# Substitutions in a minibinder against a DUF2490 protein

The target was a DUF2490 domain-containing protein from Ignavibacteriota.

Target sequence: MKRTFLIISLSFSLFQINLLAQSRYDKSLYGGIFYLSDYIASEEFDTYKKNNDNLTQVDHLFRKAIDFYDGDISEALLALTFSFLPFNHIKVKFLFGSQFRIPLPSPPQKIFEKRLDNLPSKLFFDSPQSSFGDKDKLSHFFGNAFLRYNFGFFNLSKFMGIFVENVEEGLFIEGGYSFRDIIANHLGELFAESLKTNKDIQPSDILKIYNLLFIRIKL

Starting binder sequence: EELDEEGRFLLRAVLFFVFFFAAAAGGGDAARDRARDAARRYGFDDDEFESLWSAASSASSSSSISDEDLDELFRFAESVAEFFLKRQKRR

Folding the sequences together gives this model.
Amino acid sequence: MKRTFLIISLSFSLFQINLLAQSRYDKSLYGGIFYLSDYIASEEFDTYKKNNDNLTQVDHLFRKAIDFYDGDISEALLALTFSFLPFNHIKVKFLFGSQFRIPLPSPPQKIFEKRLDNLPSKLFFDSPQSSFGDKDKLSHFFGNAFLRYNFGFFNLSKFMGIFVENVEEGLFIEGGYSFRDIIANHLGELFAESLKTNKDIQPSDILKIYNLLFIRIKL
Amino acid sequence: EELDEEGRFLLRAVLFFVFFFAAAAGGGDAARDRARDAARRYGFDDDEFESLWSAASSASSSSSISDEDLDELFRFAESVAEFFLKRQKRR
Repeated sequence: MKRTFLIISLSFSLFQINLLAQSRYDKSLYGGIFYLSDYIASEEFDTYKKNNDNLTQVDHLFRKAIDFYDGDISEALLALTFSFLPFNHIKVKFLFGSQFRIPLPSPPQKIFEKRLDNLPSKLFFDSPQSSFGDKDKLSHFFGNAFLRYNFGFFNLSKFMGIFVENVEEGLFIEGGYSFRDIIANHLGELFAESLKTNKDIQPSDILKIYNLLFIRIKL
Repeated sequence: EELDEEGRFLLRAVLFFVFFFAAAAGGGDAARDRARDAARRYGFDDDEFESLWSAASSASSSSSISDEDLDELFRFAESVAEFFLKRQKRR
């Protein structure tokens, strides 16, 4: 009886500690961004990066987001979209010198800079060799996954095509829009569709398809 | 019902891209009026909206967006607004 009571008391105390740790961040978008940003900037993730390839790191961060949101895929996809951003604002520049600056949700500057350093950067066989690499491709992937998961009727790729056809040279969103961005967007959409039928699908299962698009079969 | 700060940020980001695409794809006066009404409804500053629309329109070089595609674009904006209102109520 005393041993059983002590075991129950210890288990209850450990349960309370876990609940308090989880309550450090609320389950809002900003709470998820701060949680994920602090984790990516942490020594724990530094160690994880050293022992795991980039796509495994993406899967790990996806699972962290899912666990944070208690299995809510839509919330996890949205928070990941913003937590992988390699910048804290967007500039839109127009031909006549007009520009608009859109601030983005971001952790404090010190954490943002450490997060940026730790973002997975070598995702594909042709990822740029720079330290930046493909750091911007994950926001494309998760952002399009979020949109397809929640707004399946909306065809973003169609509107990007209409935009390109109707806009002459000289209009740029800072960072541009490339063929590799289009592929990352489509992979994100495929990930969302796959999640609807198999919740065990990981980002790496879909992201590795990129390399297959460029395989040539020799006869 | 009124969106919280998080919902307003997310909706404004989506509205920025919807207005930008509508204007840059050759949206006409009817599209501009529809976008202006949405901008006012969701707290976009009037001067900011008119500056964005004029700048994006000046980048357009050719044919206008179809009525069907324009309607899909504005339906998306409305669906996003409803999504964030529902999400806010669940919290």

All structures and binding effects described here were predicted by computation, not measured at the bench.

## A59S/R91V

The A59S/R91V mutant was predicted to bind about as tightly as the starting design, which remained the current lead. Binder Ala59 had rested against target Leu171, whereas serine only grazed target residues 166–168. Val91 gave up the arginine's contact with target Ser28. Both original contacts therefore looked dispensable.

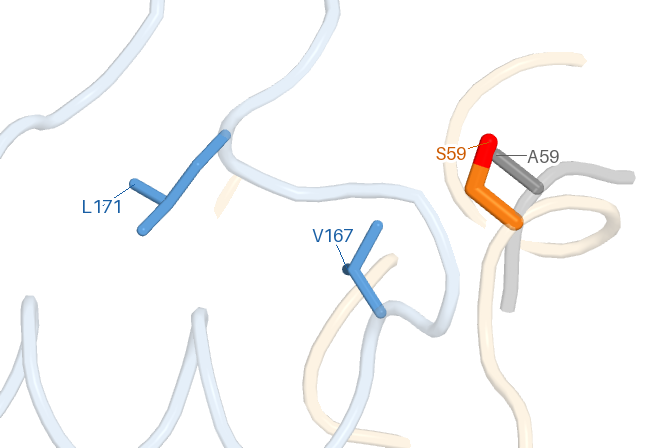
A59S near target Val167 and Leu171, with the old side chain gray, the new one orange and target residues blue. Each close-up shows one of several predicted models, with close polar atoms joined by dashes; the description keeps to bonds found in a majority of the models.

## S58N/F76D/R91N

With S58N/F76D/R91N, predicted binding was far weaker, and no reliable complex emerged. Binder Phe76 had nestled among target Leu147, Phe151, Phe153 and Phe154. Burying a carboxylate in that oily patch would be costly, making F76D the likeliest cause, although it was not tested alone.

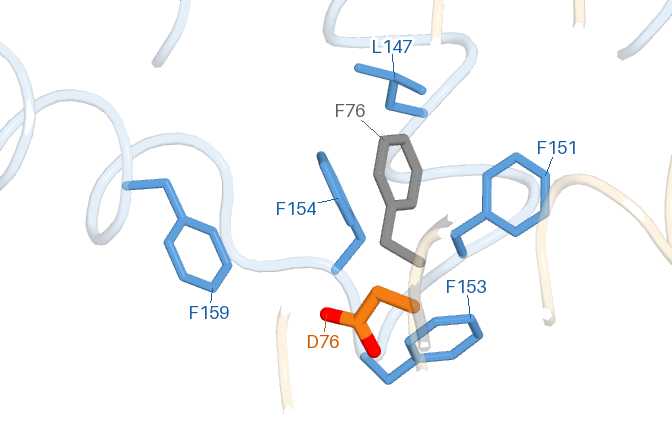
F76D among target Leu147, Phe151, Phe153 and Phe154.

## D69S/E72K/L73K

D69S/E72K/L73K was predicted to bind far more weakly. Binder Asp69 and Glu72 had formed salt bridges with target Lys158, while Leu73 lay against target Phe154 and Phe159. Ser69 and Lys72 made no lasting contact, Lys73 merely brushed Phe159, and the binder shifted. Lysines probably suited neither the positive charge nor the aromatic rings here.

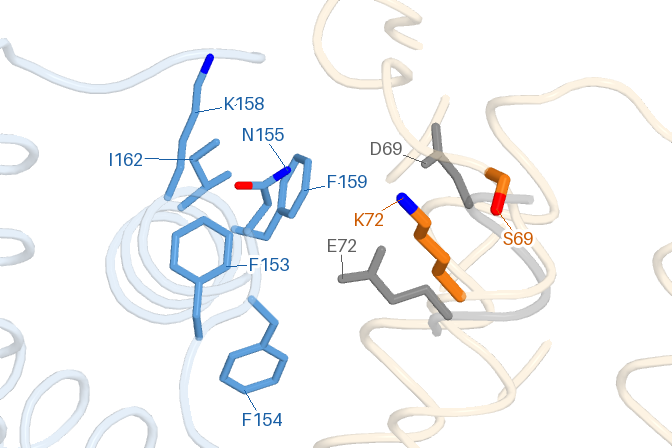
E72K and D69S near target Asn155, Lys158 and Phe159.

## F21Y/S61N/R75Q

Predicted binding was essentially unchanged by F21Y/S61N/R75Q, which was not kept. Binder Tyr21 covered target Met160 and Phe163 as phenylalanine had. Asn61 preserved the backbone-to-backbone hydrogen bond with target Asn166, which needs no particular side chain, and Gln75 gave up only a glancing contact with target Phe153.

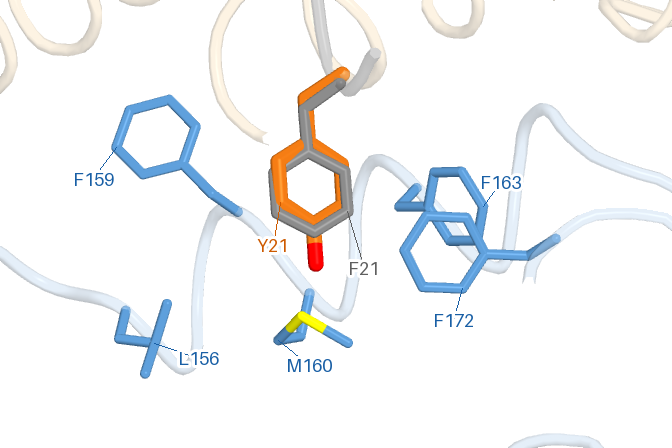
F21Y beside target Met160 and Phe163.

## A59V/E72Y

The A59V/E72Y mutant was predicted to bind more weakly. Binder Val59 added contact with target Phe94 and a backbone hydrogen bond to Glu168. Binder Tyr72 lay against target Phe153, Lys158 and Phe159 but could not form glutamate's salt bridge with Lys158. The new packing apparently did not compensate for this and neighboring losses.

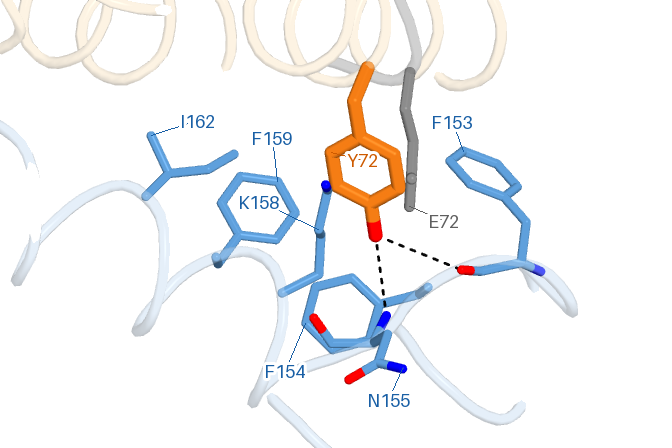
E72Y beside target Phe153, Lys158 and Phe159.

## S61A/R87E

S61A/R87E also weakened predicted binding. Binder Arg87 had paired with target Glu75; glutamate instead put negative charge close to both Glu75 and Asp72 of the target. Repulsion was the plausible explanation, though binder Ala61 also lost serine's side-chain hydrogen bond to target Asn166 while keeping the backbone one.

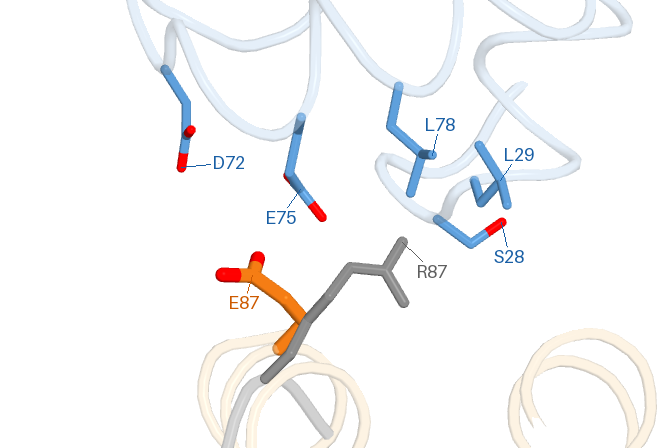
R87E facing target Asp72 and Glu75.

## E72Q/R87H

Weaker binding was predicted for E72Q/R87H. Binder Gln72 still hydrogen-bonded to the backbone of target Asn155, and His87 still touched target Glu75, but neither retained its salt bridge. This suggested that charge mattered beyond shape, without showing which position mattered more.

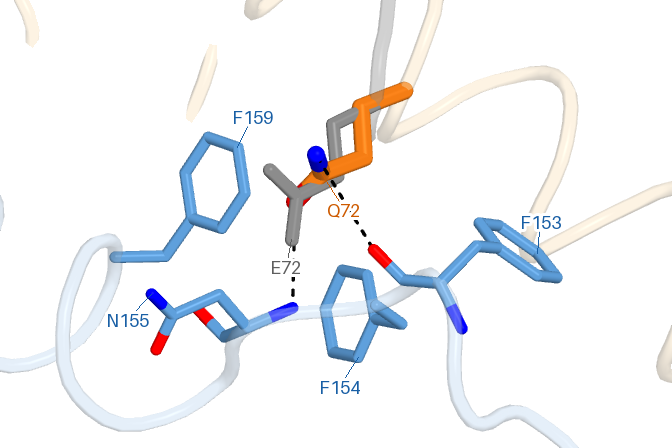
E72Q near target Phe153, Asn155 and Phe159, with the old binder laid onto the new pose.

## L52F/R87Q/R91F

The L52F/R87Q/R91F mutant was predicted to bind far more weakly. Binder Phe52 lost leucine's contact with target Phe100, and Gln87 lost the salt bridge to target Glu75. Although Phe91 settled against target Lys27 and Ser28, the binder moved and helix 1 shed contacts. No single substitution could be blamed.

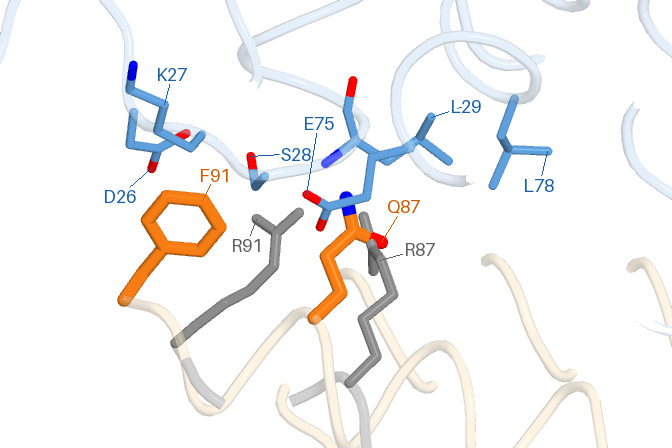
R87Q and R91F near target Lys27, Ser28 and Glu75.

## F17E/F20L

For F17E/F20L, the prediction was weaker binding. Binder Phe20 had spanned target Phe94, Phe163 and Leu171, whereas the smaller leucine reached only Ile173. Neither residue at binder position 17 made steady contact, so lost aromatic packing was the more visible explanation, though the added charge may have contributed.

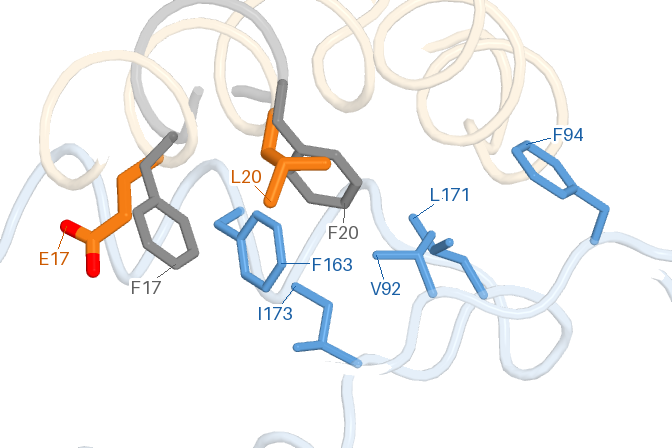
F20L and F17E with target Phe94, Phe163, Leu171 and Ile173.

## E6K/F76M

E6K/F76M was predicted to bind more weakly. Binder Glu6 had accepted hydrogen bonds from the backbone of target Leu29 and Tyr30, which a lysine side chain cannot do. Binder Met76 retained target Phe153 and Phe154 but lost Leu147 and Phe151, perhaps because a flexible chain filled the patch less well than a ring.

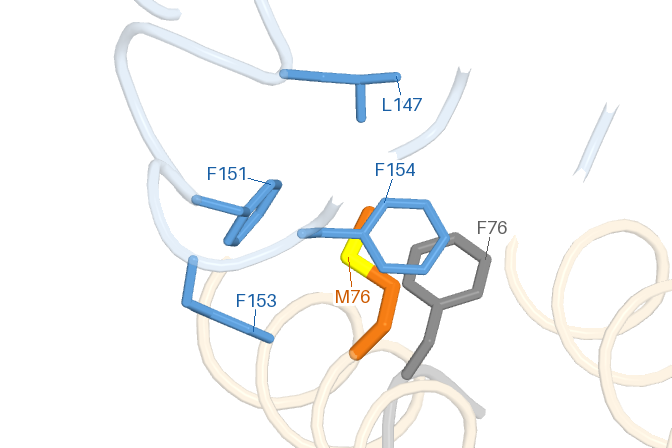
F76M among target Leu147, Phe151, Phe153 and Phe154.

## A24L/F83W

A24L/F83W was predicted to bind more tightly and became the current lead. Binder Phe83 had touched target Phe146, Asn150 and Phe151. Tryptophan kept these, extended to Ser74, Glu75 and Leu78, and hydrogen-bonded to Asn150; a larger ring with a polar NH plausibly suited this mixed surface.

At binder position 24, leucine touched target Asn166 where alanine had touched Phe163. Helix 1 also exchanged contacts, with binder Phe17 gaining target Phe159 and Met160 as Phe16 left target Phe100 and Ile102. The credit could not be divided between the substitutions.

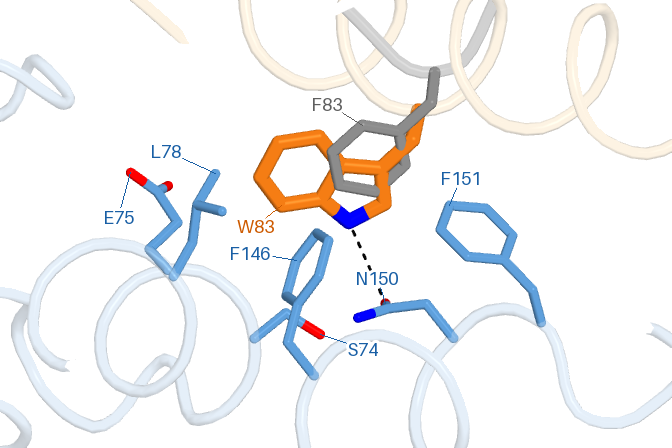
F83W beside target Ser74, Glu75, Leu78, Phe146, Asn150 and Phe151.

## E1Q/S79G

Added to that lead, E1Q/S79G tightened predicted binding and was carried forward. Binder position 1 stayed clear of the target, and Gly79 largely gave up serine's packing against target Phe151 and Phe153. Binder Phe84 gained target Leu29, but Trp83 lost some packing, so the contacts offered no clear explanation.

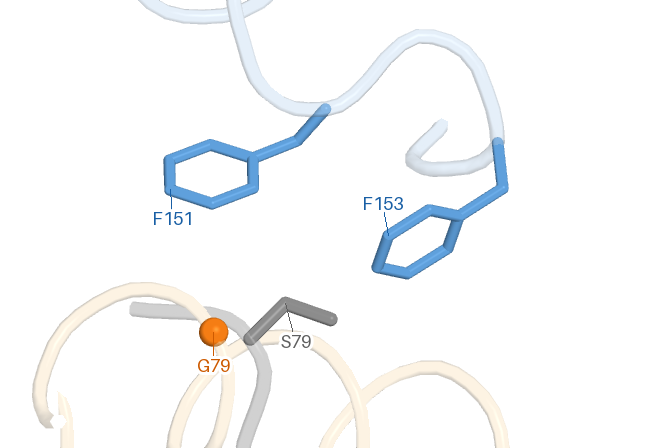
S79G beside target Phe151 and Phe153.

## L73E/R90Y

Far weaker binding was predicted for L73E/R90Y, with no dependable placement of the binder. Glutamate replaced the leucine that had sat against target Phe154 and Phe159, and tyrosine removed binder Arg90's salt bridges to target Asp72 and Glu75. Either could have been damaging; as with lysine earlier, a charge at binder position 73 accompanied a large loss.

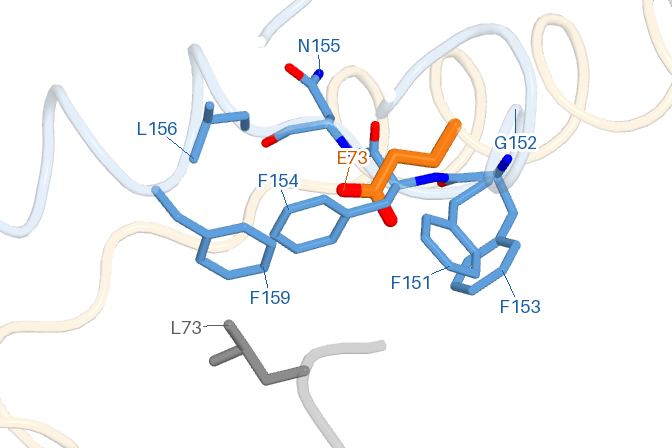
L73E near target Phe154 and Phe159, with the mutant laid onto the earlier design's pose.

## E5P/F74Y/A81G

The E5P/F74Y/A81G mutant was predicted to bind more tightly and became the current lead. Binder position 5 only skimmed target Tyr30 before and after, and binder positions 74 and 81 made no steady contact. Binder Leu10 gained target Leu78, but the substituted residues' own contacts did not explain the improvement.

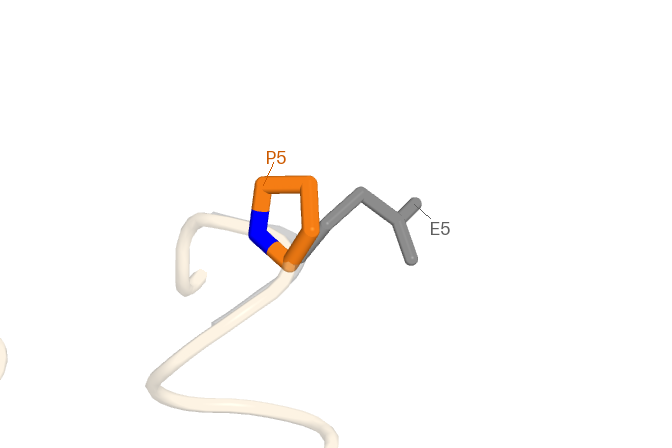
E5P, with no target residue close enough to be drawn.

## F16W/S63A

F16W/S63A left predicted binding about the same, and the current lead stood. Binder Phe16 no longer touched the target steadily, and tryptophan reached target Phe163 without evident benefit. Binder position 63 stayed at the fringe of target Asn166.

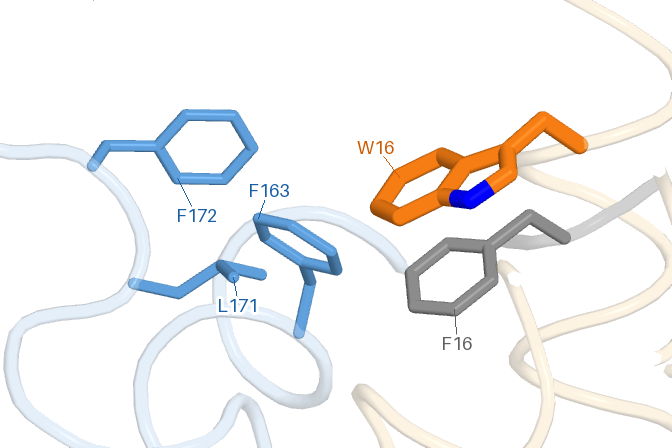
F16W near target Phe163, Leu171 and Phe172.

## I65F/D69Y

I65F/D69Y was predicted to bind much like the current lead and was not adopted. Binder position 65 traded target Phe159 for Ile162. Tyr69 kept contact with target Phe159 but lost aspartate's salt bridge to Lys158, suggesting that this bridge was expendable, at least with Phe65 and Glu72 present.

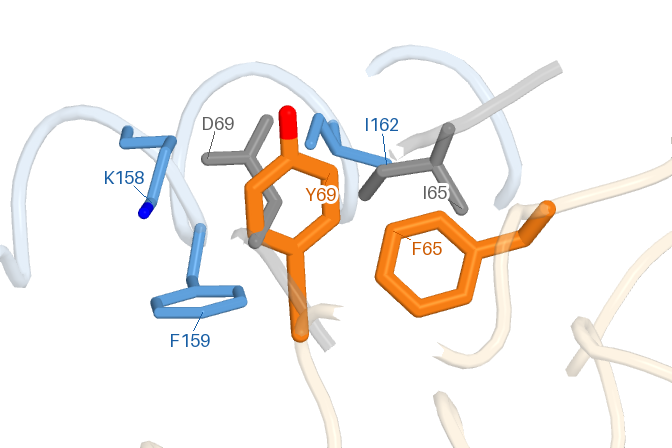
D69Y and I65F beside target Lys158, Phe159 and Ile162.

## The final design

The best design carried E1Q/E5P/A24L/F74Y/S79G/A81G/F83W. It was predicted to bind far more tightly than the starting design, with a confidently modelled interface.

Final binder sequence: QELDPEGRFLLRAVLFFVFFFAALAGGGDAARDRARDAARRYGFDDDEFESLWSAASSASSSSSISDEDLDELYRFAEGVGEWFLKRQKRR

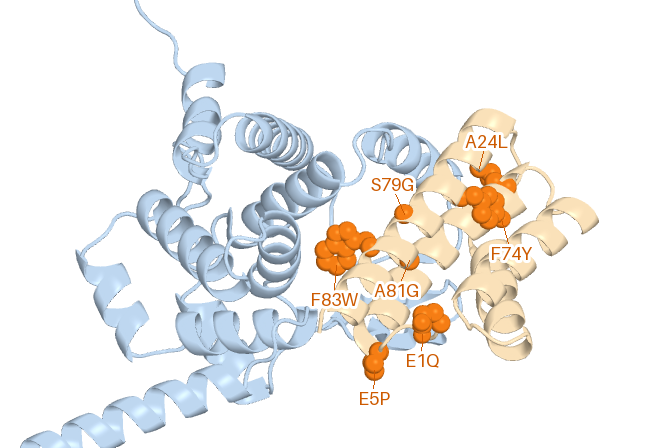
The final complex, with the target pale blue, the binder pale orange and side chains that differ from the start shown as orange spheres.

## What the target wanted from a binder

The predictions favored hydrophobic side chains over the target's phenylalanine-rich surface. On binder helix 4, these were Leu73 against target Phe154 and Phe159, and Phe76 against Leu147, Phe151, Phe153 and Phe154. On helix 1, the rings of Phe17, Phe20 and Phe21 gathered around target Phe163. Tryptophan at binder position 83, introduced alongside Leu24, offered both bulk and a hydrogen bond to target Asn150.

Around that core, the predictions favored complementary polar groups: binder Glu72 for target Lys158, Arg87 and Arg90 for target Asp72 and Glu75, and Glu6 for the backbone of target Leu29 and Tyr30. Binder position 61 held the backbone of target Asn166 with each side chain tried.

The changes to avoid, inferred from mutants with several substitutions, were charges at binder positions 73 or 76, smaller side chains at 20 or 76, and neutralized or reversed charges at 6, 72, 87 or 90.